Fitting a helical minibinder to a subtilisin inhibitor domain

The face of a beta sheet poses an awkward chemical problem. A binder has to shield nonpolar atoms from water across a broad surface while leaving the charged and polar groups among them either solvated or paired. The target here, a subtilisin inhibitor domain-containing protein from Actinomadura sp. NAK00032, offers such a set of strands, bordered by loops. All structures and binding outcomes below come from a predictive model, and none is measured.

Target sequence: MHMSRARHRWAAVLAGMAVLAPAAPARAAGPAGPVGSYMLTLVHETGPRIERSLYCDPDGGTLIDASRACDQLRPVHGRIERIPARAGACTLQHAPVRVIARGSWNGRPRNFARTYPNQCVAVRDTGGILFGG

Starting binder: LTEEQKEELEQAEKEYSEFLKEFMEFLKSDKKSGKGITEEEIERVEKNMERNQKNYIKELRKELEKQNQ

In silico complex, binder last:
Amino acid sequence: MHMSRARHRWAAVLAGMAVLAPAAPARAAGPAGPVGSYMLTLVHETGPRIERSLYCDPDGGTLIDASRACDQLRPVHGRIERIPARAGACTLQHAPVRVIARGSWNGRPRNFARTYPNQCVAVRDTGGILFGG
Amino acid sequence: LTEEQKEELEQAEKEYSEFLKEFMEFLKSDKKSGKGITEEEIERVEKNMERNQKNYIKELRKELEKQNQ
Repeated sequence: MHMSRARHRWAAVLAGMAVLAPAAPARAAGPAGPVGSYMLTLVHETGPRIERSLYCDPDGGTLIDASRACDQLRPVHGRIERIPARAGACTLQHAPVRVIARGSWNGRPRNFARTYPNQCVAVRDTGGILFGG
Repeated sequence: LTEEQKEELEQAEKEYSEFLKEFMEFLKSDKKSGKGITEEEIERVEKNMERNQKNYIKELRKELEKQNQ
């Protein structure tokens, strides 16, 4: 993706500095529609491809526990990589999975892709909800 | 706007439009979940996402114009 990440990070930094500039009126763009939308994919190396949809505010989609997933995304403005990992141990079994999210939060791209040694680690390290169902 | 900035706006809009198209096709065709999302909900989601895209592109353009002024 040839997104201008420096400019996107720059805009995000300025939005973060909005704490210092409280006159910024609205962070949410869609009062009547979903703030976030995601296509979530989990691919086992030799197994099935699992696809789920998620949208937030209002919360819905085919993902199980959509509202809990949205609760994890709201504090981090839809940035999956910033969701705290869930505590817990996983086996060391090697059964690689790739997780992919293509999404948007207030119109801004929110993409995430990572390979994990097994599904337990993938689910745990992304907060326990987004790729658990 | 510079030519690089125009390309950035066009690319951002194109990427969102491609995502929107794929997301809407996924919602329309996916019956595996058993959730039974209605056509009215799908249309509402689509309209709201289009509105969010336009607002984001508008904000991005304004930020880029300020960088040049």

The binder has 69 residues and two helices. At the start, its Phe19, Phe23 and Phe26 lie across the strands around target Met39, and its Glu22 forms a salt bridge with target Arg102. The second helix meets the target near Pro34 and Gly107. Each trial makes replacements in the current lead, the best binder so far, and is judged against it.

Trial 1. What happens with alanine in place of Phe26 and valine in place of Ile37?

Result: Predicted affinity falls. Phe26 covers target Met39, Glu51, Arg52 and Ser53, while Ile37 rests on target Tyr55. Both replacements remove nonpolar surface, a plausible cost, but the model cannot place the variant reliably.

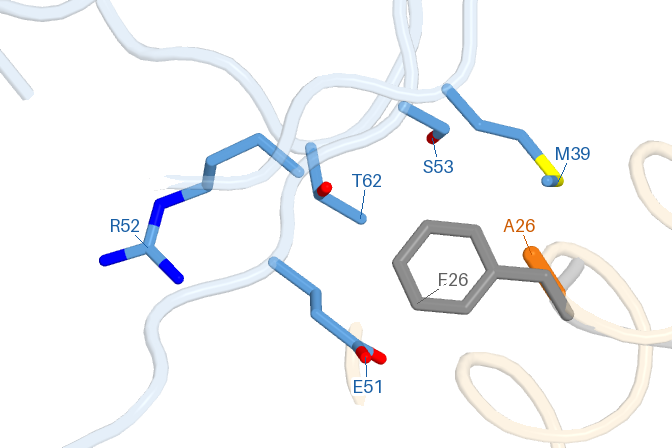
Alanine in place of Phe26 is overlaid on the earlier pose near target Met39 and Glu51, with the old side chain gray, the new one orange and target residues blue. Dashes in these pictures mark polar contacts in a single prediction; the description keeps to bonds found in a majority of the models.

Trial 2. How does the binder fare with alanine in place of Val45 and isoleucine in place of Met49?

Result: Computed binding goes down. Met49 lies against target Pro34 and Ser37, and Val45 grazes that proline. Branched isoleucine may fit less well than flexible methionine, though there is no dependable pose to check.

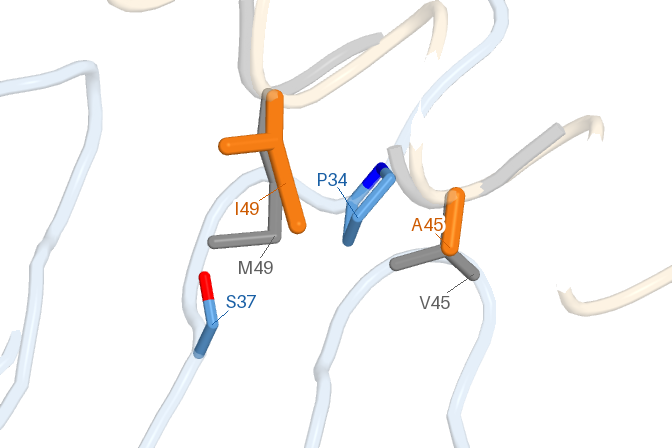
Isoleucine in place of Met49 and alanine in place of Val45 are overlaid near target Pro34 and Ser37.

Trial 3. What about alanine in place of Phe26 with arginine in place of Tyr56?

Result: The variant is less likely to bind, by the model. It gives up the Phe26 ring on the strands and the Tyr56 ring against target Gly107 and Arg108, and its position is uncertain. Repulsion between the new arginine and target Arg108 may contribute.

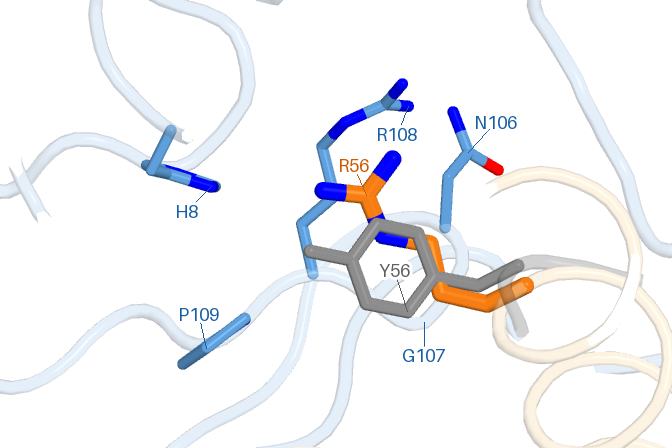
Arginine in place of Tyr56 is overlaid near target Gly107, Arg108 and Pro109.

Trial 4. What follows from glutamate in place of Ser29 and glycine in place of Ser33?

Result: Predicted affinity is about the same, and the current lead stays. The binder shifts and loses a glancing contact between Ser33 and target Thr62. Neither serine nor glutamate at position 29 engages the target steadily.

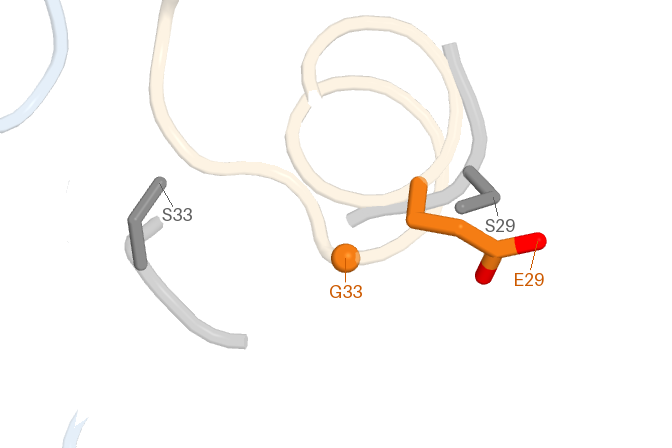
Glycine in place of Ser33 and glutamate in place of Ser29 appear with no target residue close enough to draw.

Trial 5. What happens with lysine in place of Ser29 and valine in place of Ile37?

Result: Predicted affinity rises, and both replacements are kept. Long, positive Lys29 forms a salt bridge with target Glu51, where serine had no steady partner. Val37 gives up isoleucine's contact with target Tyr55 and only brushes target Thr62. The charge pair is the likelier benefit, though it is not tested alone.

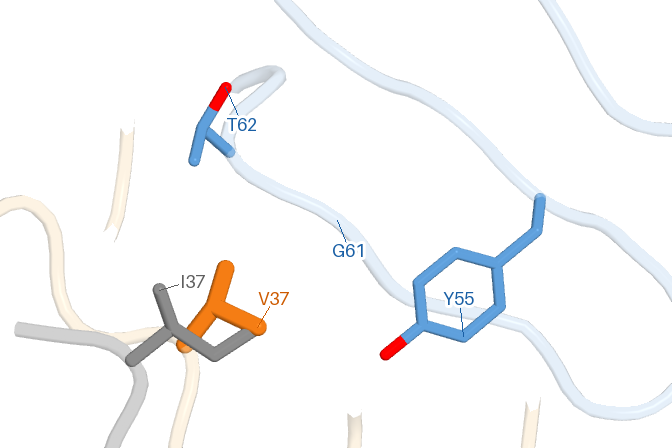
Valine in place of Ile37 is shown with target Tyr55, Gly61 and Thr62.

Trial 6. What is the effect of glycine in place of Phe26 and leucine in place of Asp30?

Result: Computed binding goes up, and this becomes the current lead. Glycine largely vacates the ring's patch, and Asp30's hydrogen bonds to target Ser53 and Thr62 disappear, but Leu30 now covers target Met39, Glu51 and Ser53. As the binder shifts, target Met39 gains Leu27 and loses Phe19 and Glu22. Binder Tyr16 hydrogen bonds to the backbone of target Gly107 and meets target Pro109. Leucine may compensate for the missing ring, support that the earlier alanine variants lack.

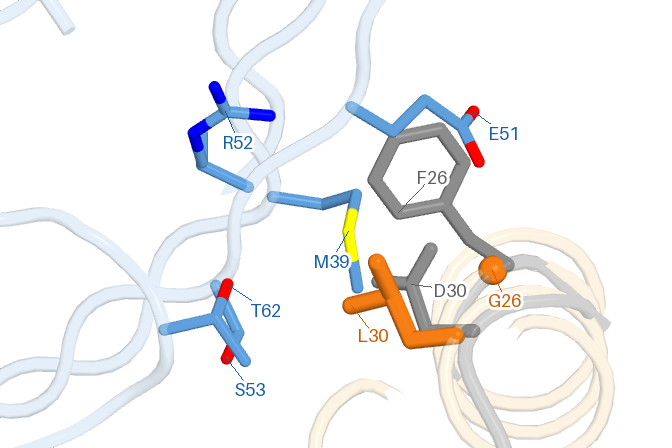
Leucine in place of Asp30 and glycine in place of Phe26 appear with target Met39, Glu51, Ser53 and Thr62.

Trial 7. What comes of methionine in place of Leu20 and glutamate in place of Lys62?

Result: Predicted affinity is higher, and both carry forward. Neither position touches the target steadily, before or after, so their contacts do not explain the gain. The pose does shift, and binder Arg51 gains a hydrogen bond to the backbone of target Ala32.

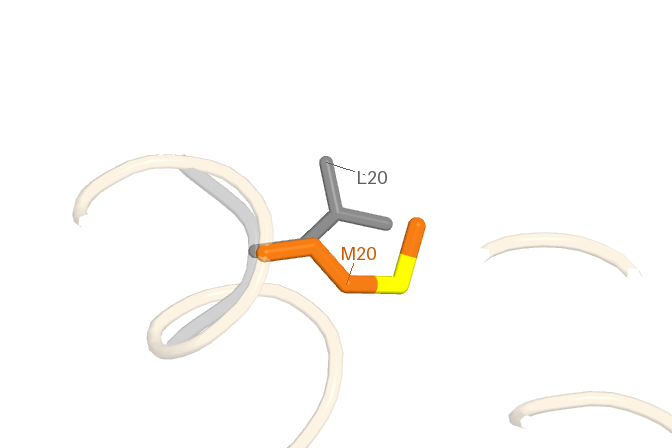
Methionine in place of Leu20 appears with no target residue near enough to draw.

Trial 8. How does the binder fare with tryptophan in place of Phe23 and isoleucine in place of Arg51?

Result: Predicted affinity falls sharply. Phe23 nestles among target Ser37, Tyr38, Met39 and Tyr55, where tryptophan may be too bulky. Isoleucine's side chain also cannot hydrogen bond to target Ala32. No reliable pose emerges.

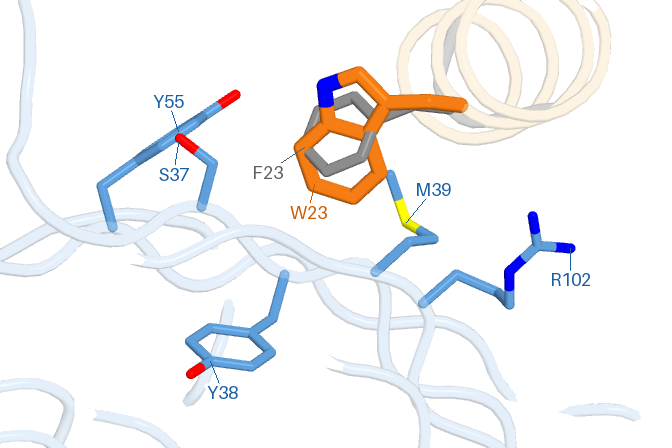
Tryptophan in place of Phe23 is overlaid near target Ser37, Tyr38, Met39 and Tyr55.

Trial 9. What about tryptophan in place of Phe23 with arginine in place of Gly26?

Result: Computed binding goes far down. Gly26 just skims target Met39 and Glu51, so arginine might crowd that spot. The variant has no convincing placement, and suspicion of tryptophan grows, although it is again not isolated.

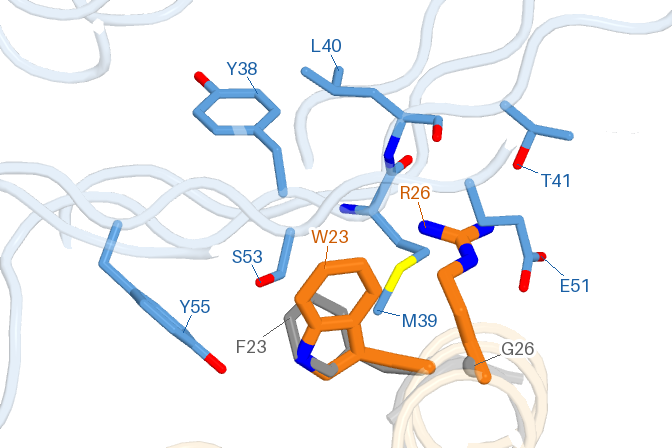
Tryptophan in place of Phe23 and arginine in place of Gly26 are overlaid near target Met39, Glu51 and Tyr55.

Trial 10. What happens with valine in place of Phe23 and glutamine in place of Asn48?

Result: The variant is far less likely to bind, by the model. Asn48 only grazes target Gly33 and Pro34, so losing the well-seated Phe23 ring seems the greater cost. Valine is probably too short to span its site, though the pose is unresolved.

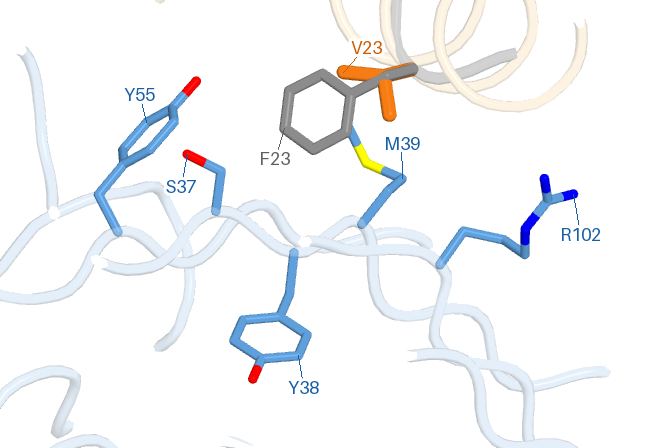
Valine in place of Phe23 is overlaid near target Ser37, Tyr38, Met39 and Tyr55.

Trial 11. What follows from lysine in place of Phe19 and aspartate in place of Glu41?

Result: Computed binding is roughly unchanged, and neither is kept. The pose, however, is different. Phe19 lies on target Arg102, Gly103 and Ser104, whereas Lys19 hydrogen bonds to the backbone of target Glu81 and touches target Arg82 and Pro84. Glu41's hydrogen bond to target Tyr55 is lost. The tie therefore does not show that lysine suits the original site.

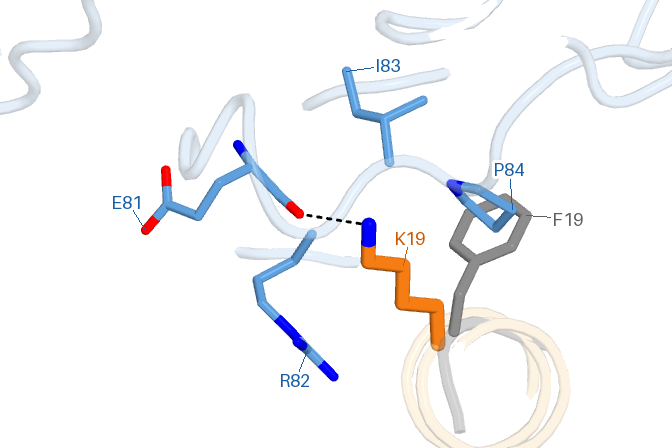
Lysine in place of Phe19 appears near target Glu81, Arg82 and Pro84, with the old binder overlaid on the new pose.

Trial 12. What is the effect of asparagine in place of Glu18 and methionine in place of Leu30?

Result: Predicted affinity is much lower. Leu30 by now rests only on target Met39, while Met30 also reaches target Glu51, Arg52 and Ser53. Yet the binder shifts, Tyr16 loses its hydrogen bond to target Gly107, and Glu18's light contact with target Arg102 is gone. Wider local contact may come at the expense of the overall fit.

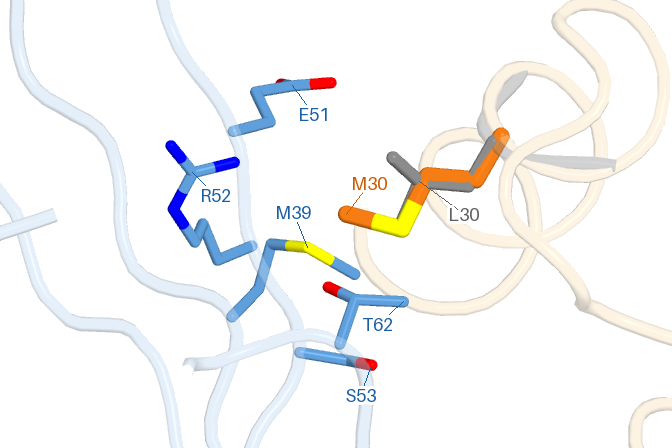
Methionine in place of Leu30 is shown with target Met39, Glu51, Arg52 and Ser53.

Trial 13. What comes of aspartate in place of Glu22 and glutamine in place of Leu27?

Result: Predicted affinity falls steeply. Aspartate keeps the charge but may be too short for Glu22's salt bridge to target Arg102. Glutamine puts a polar amide where Leu27 covers target Met39. Either could matter, and the model offers no trustworthy pose.

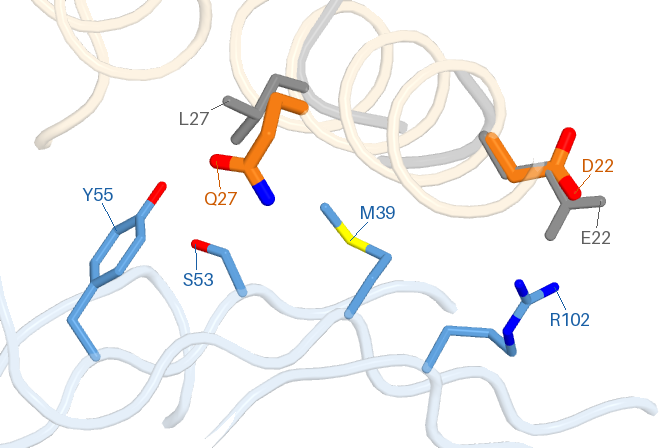
Glutamine in place of Leu27 and aspartate in place of Glu22 are overlaid near target Met39 and Arg102.

Trial 14. How does the binder fare with leucine in place of Phe23 and serine in place of Glu59?

Result: Computed binding goes down markedly. Leucine is nonpolar but lacks the flat ring that lies by target Tyr38 and Tyr55, and serine cannot reproduce Glu59's salt bridge with target Arg108. Both losses may count, and the binder's placement becomes uncertain.

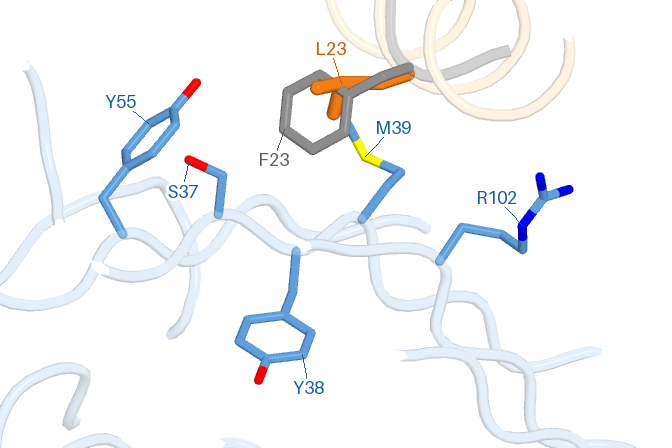
Leucine in place of Phe23 is overlaid near target Ser37, Tyr38, Met39 and Tyr55.

Trial 15. What happens with arginine in place of Lys29?

Result: The variant is more likely to bind, by the model, and becomes the current lead. By this stage Lys29 has lost its salt bridge and sits near the like charge of target Arg49. Arginine has the same neighbor but restores the bridge to target Glu51, perhaps through its longer reach and broad charged tip. Elsewhere, binder Asn48 and Asn52 settle against target Ala32, and Asn52 takes over the backbone hydrogen bond from Arg51.

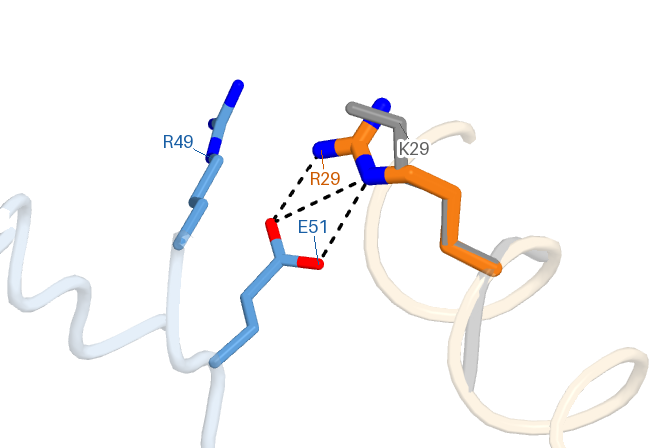
Arginine in place of Lys29 is shown with target Arg49 and Glu51.

Trial 16. What about aspartate in place of Phe19 with valine in place of Phe23?

Result: Predicted affinity is far lower. One lost ring covers target Arg102 through Ser104, and the other covers target Ser37 through Met39 and Tyr55. A small acid and a short branched side chain probably cannot shield that surface, and no clear pose remains.

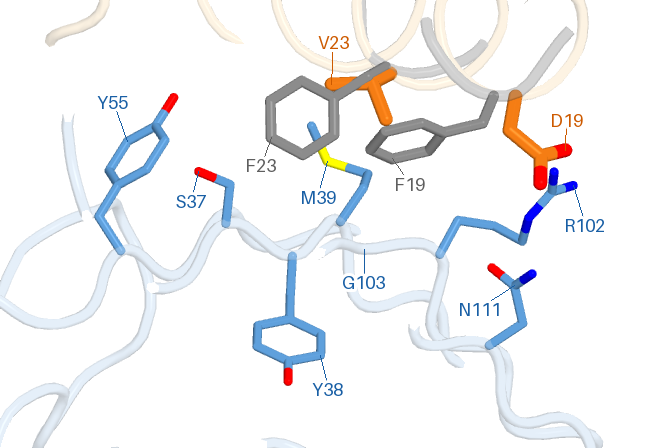
Valine in place of Phe23 and aspartate in place of Phe19 are overlaid near target Met39, Tyr55, Arg102 and Gly103.

Trial 17. What follows from phenylalanine in place of both Tyr16 and Gly26?

Result: Computed binding goes down sharply. Lacking a hydroxyl, Phe16 touches target Gly107 without the hydrogen bond. Phe26 regains its old patch, but the binder shifts and its Leu27 and Leu30 leave target Met39. The ring and the leucines may compete for that surface, though the two replacements cannot be judged separately.

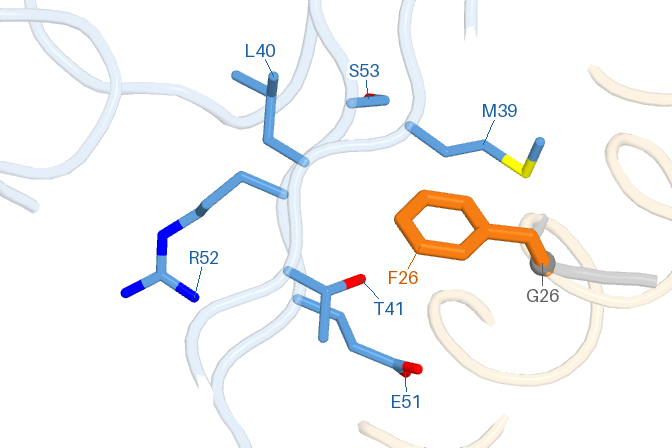
Phenylalanine in place of Gly26 is shown with target Met39, Glu51, Arg52 and Ser53.

The best design overall comes from trial 15, with predicted affinity far higher than at the start and a confidently modelled interface. It carries Met20, Gly26, Arg29, Leu30, Val37 and Glu62.

Final binder: LTEEQKEELEQAEKEYSEFMKEFMEGLKRLKKSGKGVTEEEIERVEKNMERNQKNYIKELREELEKQNQ

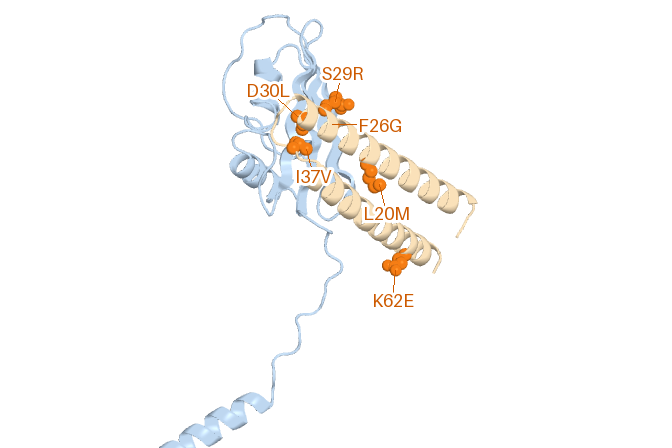
The final complex shows the target in pale blue and the binder in pale orange, with side chains that differ from the start as orange spheres.

The predictions favor a nonpolar center on the binder's first helix: phenylalanine at 23 beside target Tyr38 and Tyr55, phenylalanine at 19 over target Gly103, and leucines at 27 and 30 on target Met39, accompanied by glycine at 26. Around this center they favor polar side chains with enough reach. Binder Arg29, the only replacement tested alone, pairs with target Glu51. Binder Glu22 pairs with target Arg102, and binder Glu59 and Glu63 with target Arg108. Binder Tyr16, Glu41 and Asn52 supply hydrogen bonds to target Gly107, Tyr55 and Ala32, respectively.

The cautions are less certain because they rest on paired replacements. The predictions most consistently disfavor exchanging Phe23 for a larger ring or an aliphatic side chain. They also argue against bulk at 26 once leucine occupies 30, a polar residue at 27, methionine at 30, shortening the glutamates that form salt bridges, and removing the Tyr16 hydroxyl.